The binder covers a patch of strands and connecting loops on a TfoX N-terminal domain-containing protein from an unclassified Brevundimonas. Methionines, aliphatic side chains and aromatic rings make up much of this surface, with lysines and arginines around its edges.

Target sequence: MAWDPDFGDWVQDHLSGLGRFEIKRMFGGAGALKGGAMFAILSSDTIWLKADDALAAEMAEEGSVRFEYGPPEKRRTLPYWSVPSAAMDDPEQALEWARRAVEVAFRPKPPRKRSSRP

Starting binder, 65 residues in three helices: MTIAELLDKAEKIGRERLKEEKGLSKDKVTEILLDIAEDIFKESGMEDKFDDFADVLFAFGYNFN

Computed backbone of the complex, before any changes:
């Protein structure tokens, strides 16, 4: 099972300082949506925050890694980064990172240069 | 319909469709699920929002169960 509802309940509480947001199943995992914009994905008991290049660089300095999937010979990524481990133990730290991810999620996306399919 | 409702609909239809499919590769499974989700977004007039979810839906279809 790729999705655990108990983890979703935990995340809802851990990030409750964001105010209202929804956790919705999305096939093999879940997405966290605020105002219709997806700011995080939930997979492997980890919160993966949507990040632009600047936020991702700061998260990487704190040990965050980019979400990867697929077999080694066809490795794929998403622009979502693991929340720093200290934030998993501290809701106020998690909230600070998550607020920035929400801001990224609300920015207009540039048009795709390729089809919406990988 | 809201985006949350579209995602719920895609999940339900995807699960029912795959009950009838056997032996498919993970790539093929996620392609089928993505086609379903895209059609649902288009039917609701929200095709411009689909790109916001497509890469994640594809990734999560890869581990769909």
């Amino acid at each position: 099972m790729a999705w655990d509802p108990d983890f979703g309940d935990w995340v809802q509480d851990h990030l409750s300082g964001l105010g209202r947001f929804e956790i919705k199943r999305m096939f093999g995992g879940a997405g966290a949506l605020k105002g219709g914009a997806m700011f995080a994905i939930l997979s492997s008991d980890t919160i993966w925050l949507k990040a632009d290049d600047a936020l991702a660089a700061e998260m990487a300095e704190e040990g965050s890694v980019r979400f990867e999937y697929g077999p080694p010979e066809k490795r794929r990524t998403l622009p979502y980064w693991s929340v720093p481990s200290a934030a998993m133990d501290d809701p106020e730290q998690a909230l600070e990172w998550a607020r920035r991810a929400v801001e990224v999620a609300f920015r207009p996306k540039p048009p795709r240069k390729r089809s919406s399919r990988p | 319909m809201t985006i949350a409702e579209l995602l719920d609909k895609a999940e339900k239809i995807g699960r029912e469709r795959l009950k009838e499919e056997k032996g498919l590769s993970k790539d093929k499974v996620t392609e089928i699920l993505l086609d379903i989700a895209e059609d649902i977004f288009k039917e609701s007039g929200m095709e411009d929002k689909f790109d916001d979810f497509a890469d994640v839906l594809f990734a999560f279809g890869y581990n769909f169960n």

At the outset, the binder's third helix lies across the target's Met26, Met38, Ile41, Tyr69, Leu78 and Tyr80. All three helices reach the target's Phe27 loop, and acidic binder residues form salt bridges around the rim.

The structures and binding outcomes here are all computed predictions, with no affinity measurements to back them. Each variant is built on the working design, the best so far, and replaces it only if predicted to do better.

## Variant 1: position 59

The edit p.Ala59Val is predicted to weaken binding sharply. The binder's Ala59, in the third helix, rests against the target's Tyr69 and Leu78, but with valine the complex has no reliable modelled arrangement. Valine branches right beside the backbone, so it probably needs more room than this spot offers.

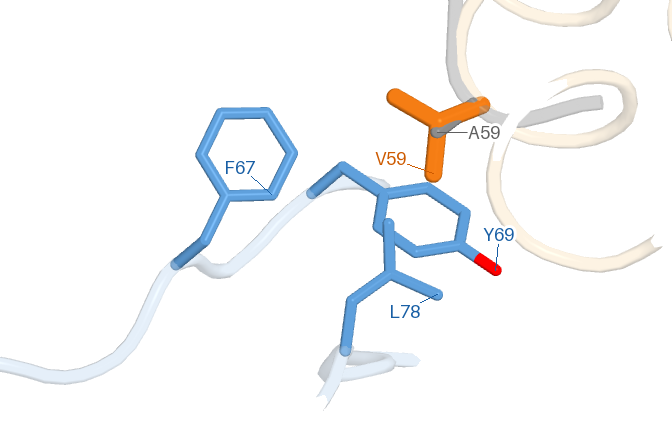
The binder's p.Ala59Val beside the target's Phe67, Tyr69 and Leu78, with the old side chain gray, the new one orange and target residues blue. Only one of the repeated predictions is pictured each time, with dashes for its possible hydrogen bonds; the text counts only contacts that most of the models share.

## Variant 2: position 53

Next, p.Phe53Trp is predicted to be deleterious. In the third helix, Phe53 fits against the target's Met26, Leu33 and Met38, a nonpolar cluster well suited to a phenyl ring. The tryptophan variant cannot be placed with confidence, and its larger double ring may simply be a poor fit.

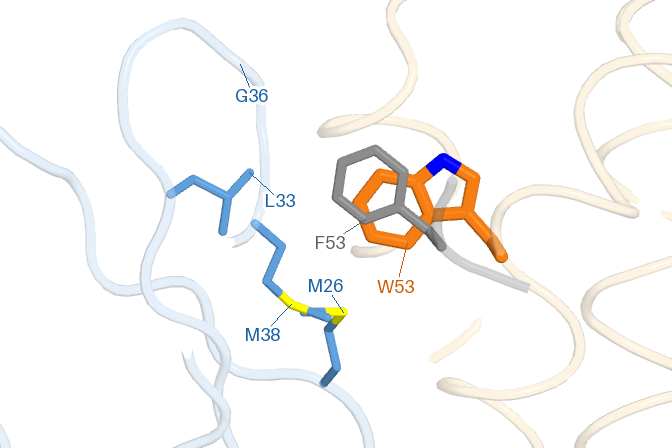
The edit p.Phe53Trp with the target's Met26, Leu33, Gly36 and Met38.

## Variant 3: position 37

Binding is predicted to weaken with p.Ala37Val. This second-helix alanine only grazes the target's Phe27, whereas valine makes full contact. Elsewhere, the binder's Asp27 and Asp35 lose salt bridges to the target's Arg76 and Arg117, and its Leu34 leaves Arg117 too. The added bulk may shift the helix at a cost that outweighs the local gain.

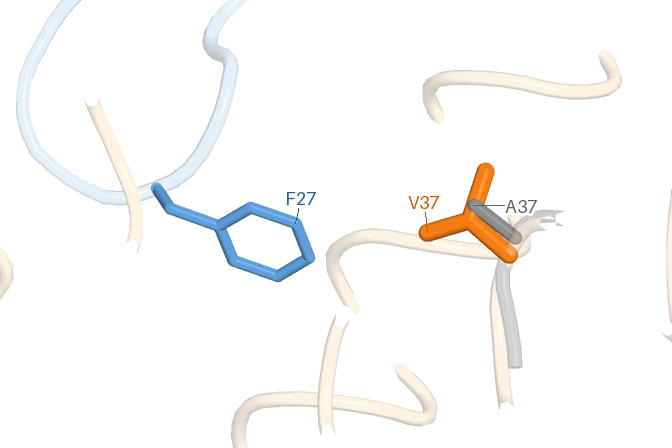
The edit p.Ala37Val next to the target's Phe27.

## Variant 4: position 52

The edit p.Asp52Glu is predicted to be roughly neutral and is not kept. Asp52, in the third helix, forms a salt bridge with the target's Lys109. Glutamate keeps the negative charge but loses the bridge and merely brushes the target's Gly36, which suggests that this particular pairing contributes little.

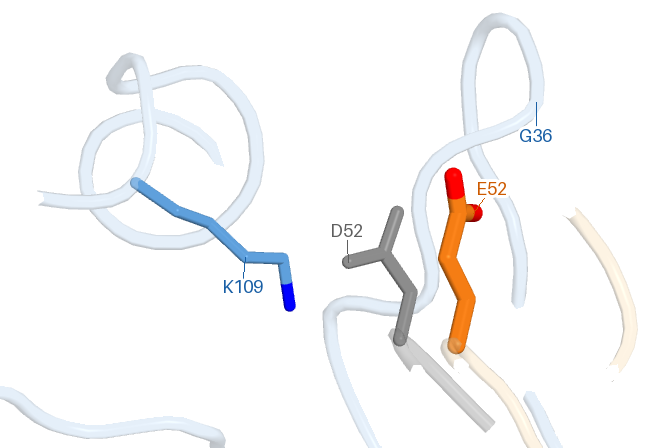
The edit p.Asp52Glu with the target's Gly36 and Lys109.

## Variant 5: position 64

With p.Phe64Tyr, binding is predicted to strengthen, and the variant becomes the working design. Both rings, in the binder's terminal loop, lie against the target's Phe27. The first helix gains contacts, including Leu7 with the target's Leu33, while the binder's Asp27 loses its bridges to Lys74 and Arg76. Tyrosine's hydroxyl may suit a partly exposed position, though the local contacts do not explain the gain.

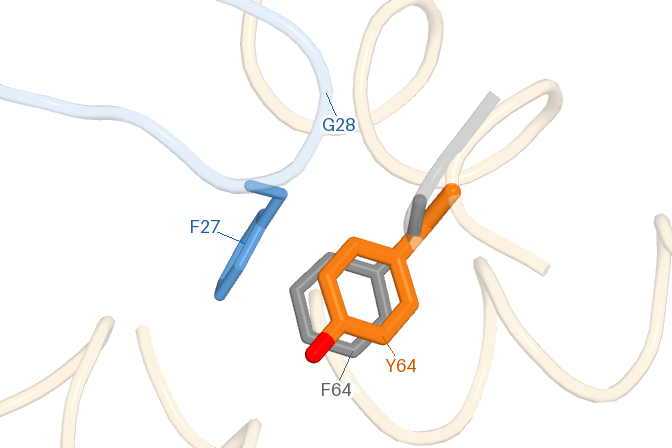
The edit p.Phe64Tyr beside the target's Phe27 and Gly28.

## Variant 6: position 54

The edit p.Ala54Asp is predicted to be strongly deleterious. In the working design, this third-helix alanine has only a glancing contact with the target's Pro118, and with aspartate no dependable complex emerges. Aspartate is a poorer helix former and joins the binder's acidic Asp51, Asp52 and Asp55, so the trouble may lie within the binder.

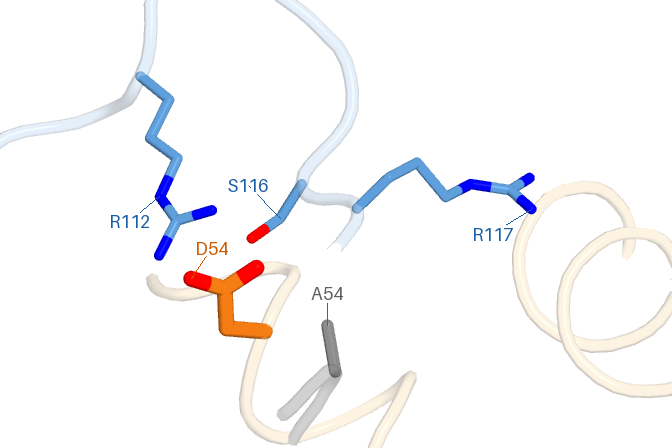
The p.Ala54Asp variant laid onto the earlier design's pose, with the target's Arg112, Ser116 and Arg117.

## Variant 7: position 7

A large loss of binding is predicted for p.Leu7Gly. From the first helix, Leu7 covers the target's Met26 and Leu33, while the glycine variant has no trustworthy pose. Glycine removes the nonpolar side chain and makes the helix more flexible, and either effect could be responsible.

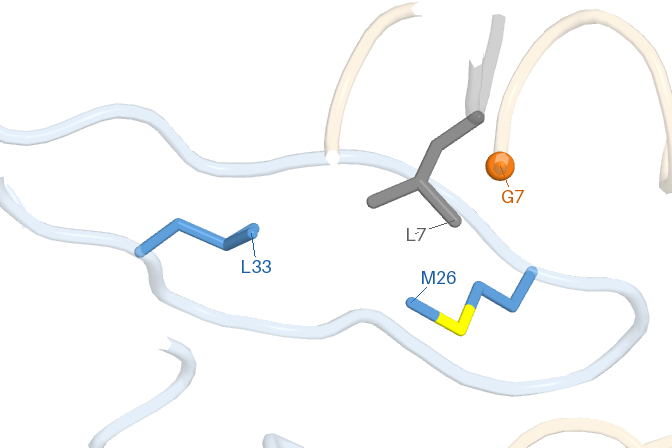
The edit p.Leu7Gly with the target's Met26 and Leu33.

## Variant 8: position 53

The edit p.Phe53Tyr is predicted to weaken binding. Tyrosine keeps phenylalanine's contacts with the target's Leu33 and Met38, although the binder's Ile3 loses touch with the target's Gly36. The likely cost is a hydroxyl in greasy surroundings. Like tryptophan, tyrosine brings both extra size and a polar group to this site.

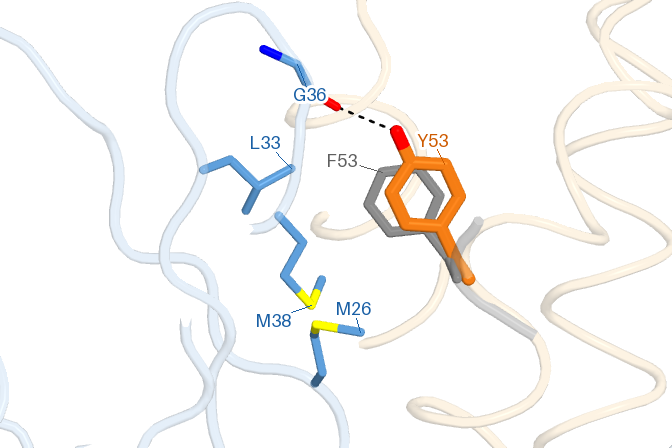
The edit p.Phe53Tyr with the target's Met26, Leu33, Gly36 and Met38.

## Variant 9: position 60

The edit p.Phe60Leu is predicted to be beneficial and is carried forward. Phe60, in the third helix, touches the target's Met26, Gly28, Gly29, Ala30, Ile41 and Ser43. Leucine retains Met26, Gly29 and Ile41, along with the backbone hydrogen bond to Gly28, and the binder's Arg15 gains a hydrogen bond to the backbone of the target's Phe27. The smaller, more flexible side chain may sit more comfortably against this glycine-rich loop, even though it touches less of it.

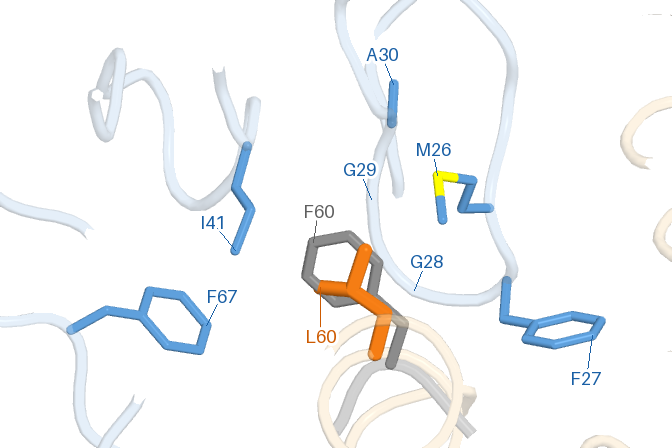
The edit p.Phe60Leu among the target's Met26, Phe27, Gly28, Gly29, Ala30, Ile41 and Phe67.

## Variant 10: positions 4 and 10

Together, p.Ala4Leu + p.Ala10Tyr are predicted to strengthen binding, and both enter the working design. In the first helix, Ala4 touches the target's Lys24, and leucine extends that reach to Glu22. Ala10 only skims the target's Phe27, whereas tyrosine settles against it. The binder's Glu11 and Arg15 lose their hydrogen bonds to the Phe27 backbone. Broader nonpolar coverage plausibly compensates, but neither edit can be credited alone.

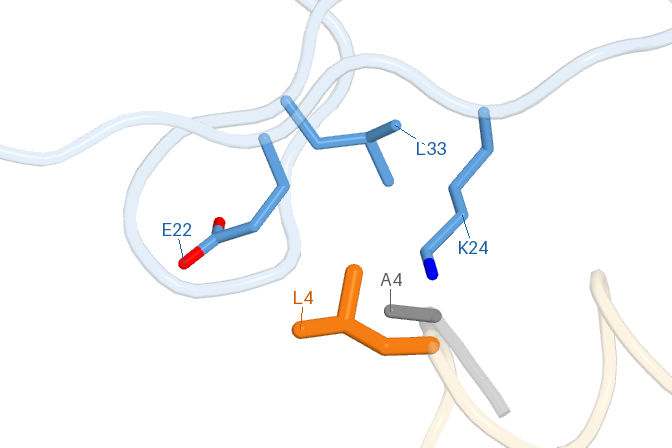
The edit p.Ala4Leu with the target's Glu22, Lys24 and Leu33.

## Variant 11: position 27

Stronger binding is predicted for p.Asp27Glu, which is also kept. By now the binder's Asp27, in the second helix, has no steady target contact, and glutamate makes only a faint one with the target's Pro71. The contacts do not account for the gain, though glutamate's greater preference for helices might help.

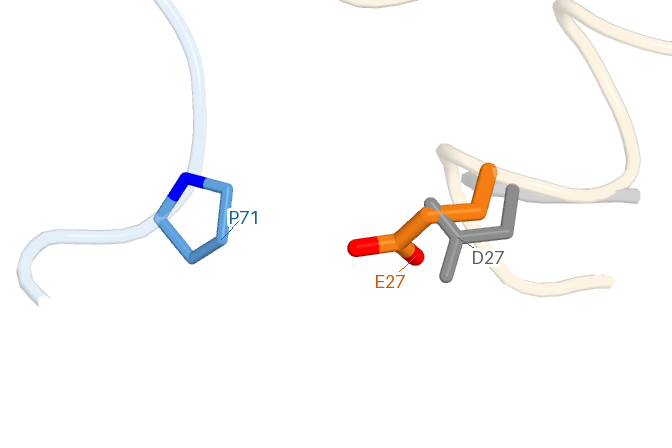
The edit p.Asp27Glu near the target's Pro71.

## Variant 12: position 59

The edit p.Ala59Thr is predicted to weaken binding substantially. Threonine keeps alanine's contacts with the target's Tyr69 and Leu78 and adds Phe67, but the binder's neighbouring Leu60 comes away from the target's Gly28 and Ala30. Threonine is branched like valine and may prop the helix away from the surface.

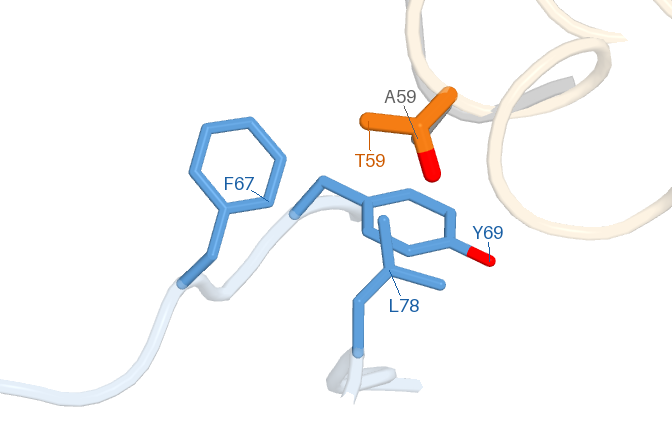
The edit p.Ala59Thr with the target's Phe67, Tyr69 and Leu78.

## Variant 13: position 59

For p.Ala59Trp, the predicted effect is strongly deleterious. Tryptophan reaches beyond the target's Tyr69 and Leu78 to Ile41, Ser43 and Phe67. Meanwhile, the binder's Leu4 and Asp8 lose close contact with the target's Lys24, and its Leu7 leaves the target's Leu33. The large ring seems to be accommodated by shifting the binder, pointing again to limited room.

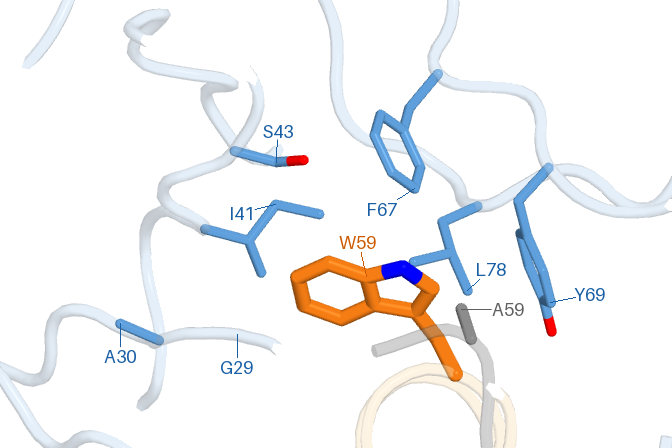
The edit p.Ala59Trp among the target's Gly29, Ala30, Ile41, Ser43, Phe67, Tyr69 and Leu78.

## Variant 14: position 33

The binder edit p.Leu33Ile is predicted to weaken binding markedly. Either side chain reaches from the second helix to the target's Phe27, but with isoleucine the binder's Leu60 loses the target's Gly28 and Ala30. The two residues are the same size, so shape is the likely issue: branching nearer the backbone may disturb how the helices fit around the loop.

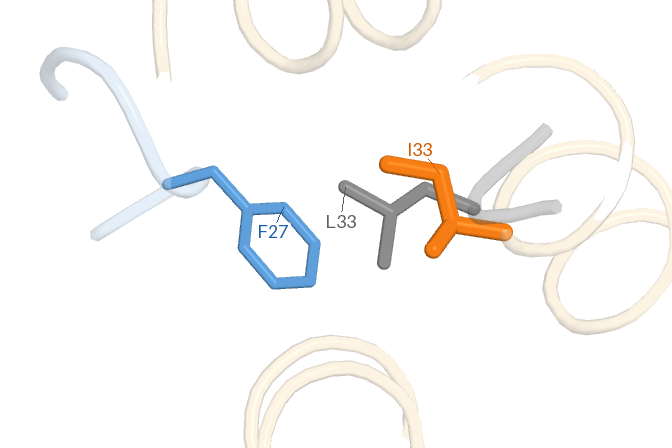
The edit p.Leu33Ile beside the target's Phe27.

## Variant 15: position 53

A steep drop in binding is predicted with p.Phe53His. Where phenylalanine lies against the target's Leu33 and Met38, histidine keeps only a light touch on Met38. The binder's Leu7 also loses the target's Met26. A smaller, more polar ring probably covers this patch poorly, and all three replacements suggest a preference for a fully nonpolar ring of phenylalanine's size.

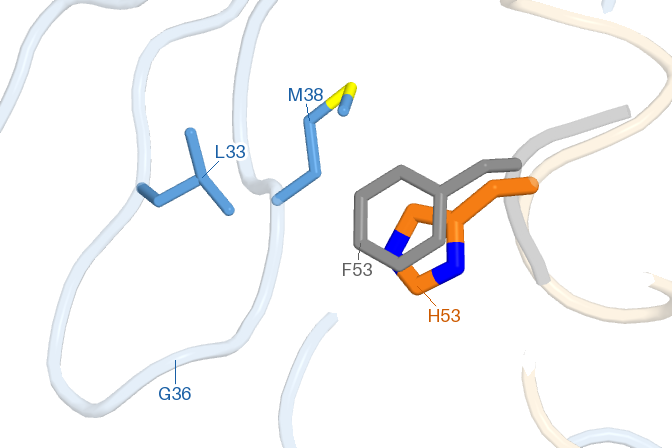
The edit p.Phe53His with the target's Leu33, Gly36 and Met38.

## Variant 16: positions 59 and 65

The pair p.Ala59Val + p.Asn65Phe is predicted to be highly deleterious. Valine adds the target's Phe67 to the existing Tyr69 and Leu78 contacts. At the binder's terminus, Asn65 has a backbone hydrogen bond to the target's Met1, whereas phenylalanine lies against Phe27, which the binder's Leu18 no longer touches. Valine alone fared badly on the starting design and is the likelier cause, but the effect of Phe65 is not isolated.

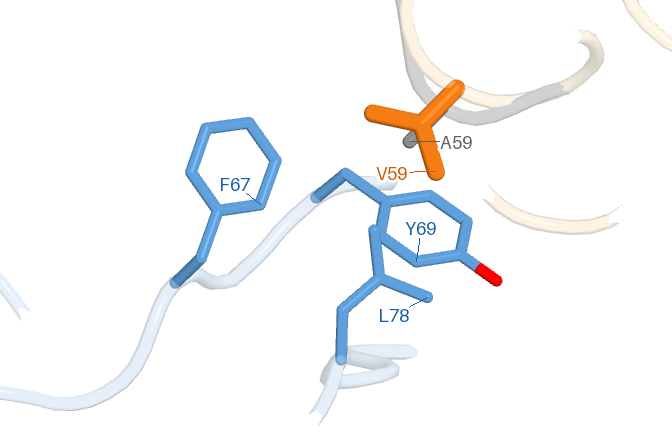
The edit p.Ala59Val with the target's Phe67, Tyr69 and Leu78.

## Variant 17: position 52

The edit p.Asp52Arg is predicted to weaken binding severely. Asp52 now makes only marginal contact with the target's Lys109, and with arginine the binder's placement becomes uncertain. Since glutamate was tolerated without a salt bridge, a positive charge near the target's lysines seems a more likely problem than the loss of a specific pairing.

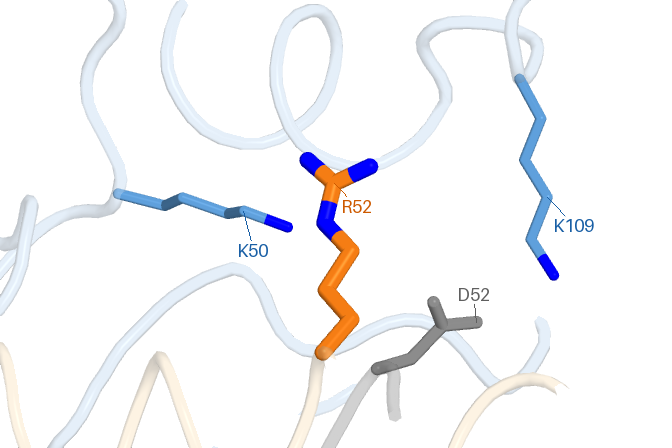
The p.Asp52Arg variant laid onto the earlier design's pose, with the target's Lys50 and Lys109.

## Variant 18: position 63

With p.Asn63Asp, binding is predicted to be much weaker. At the end of the third helix, Asn63 lightly touches the target's Met1, Gly28, Phe67 and Tyr69, and aspartate keeps only the slight contacts with Gly28 and Tyr69. These small changes hardly explain the loss, but placing a charge near aromatic rings without a partner may be costly.

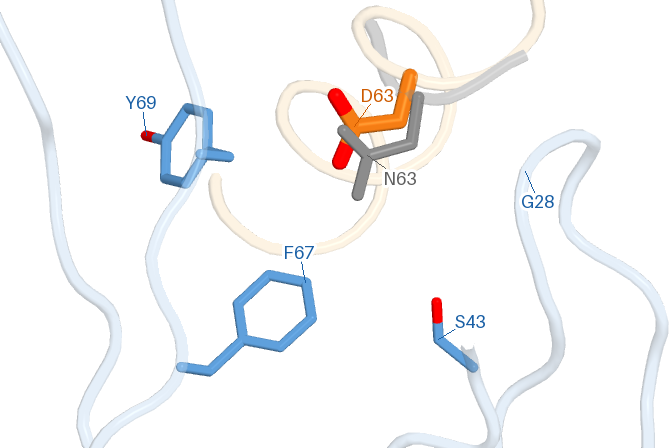
The edit p.Asn63Asp with the target's Gly28, Ser43, Phe67 and Tyr69.

## What this target wants

The best design is variant 11, which carries p.Ala4Leu + p.Ala10Tyr + p.Asp27Glu + p.Phe60Leu + p.Phe64Tyr. It is predicted to bind far better than the starting design, with a confidently modelled interface.

Final sequence: MTILELLDKYEKIGRERLKEEKGLSKEKVTEILLDIAEDIFKESGMEDKFDDFADVLFALGYNYN

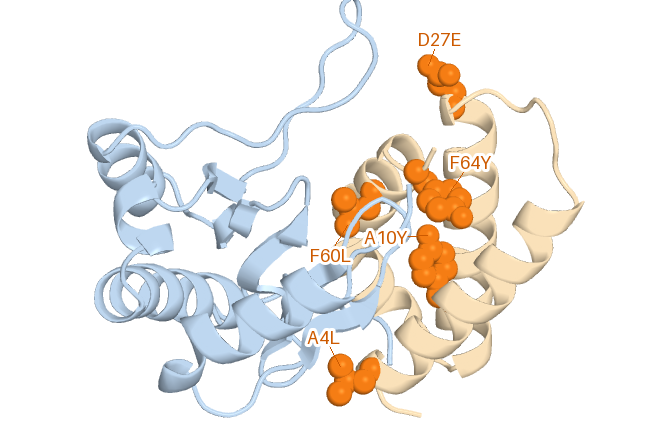
The whole final complex, with the target pale blue, the binder pale orange and the side chains that differ from the start as orange spheres.

The predictions favor a closely fitted, nonpolar face on the binder's third helix. Position 53 does best with phenylalanine against the target's Leu33 and Met38, and position 59 with a small alanine against Tyr69 and Leu78. Position 60 prefers leucine to phenylalanine beside the Gly28 loop, where it keeps a backbone hydrogen bond. The binder's Val56, Leu57, Phe58 and Tyr62 complete this face, though they were not varied.

The predictions also favor surrounding the target's Phe27 with aromatic and leucine side chains, here the binder's Tyr10, Leu18, Leu33 and Tyr64. On the first helix, Leu7 covers the target's Met26 and Leu33, and Leu4, tested only together with Tyr10, extends the contact toward Glu22. At the rim, the binder's Asp8 and Glu11 pair with the target's Lys24 and Arg25, while the models accept either acidic residue at position 52 and prefer glutamate at 27.

The edits to avoid, by these predictions, are extra bulk at binder position 59, larger or more polar rings at 53, branching next to the backbone at 33 or 37, glycine at 7, arginine at 52 and aspartate at 54 or 63. Several of these touch more of the target yet fare worse, so a side chain's fit is a better guide here than its reach.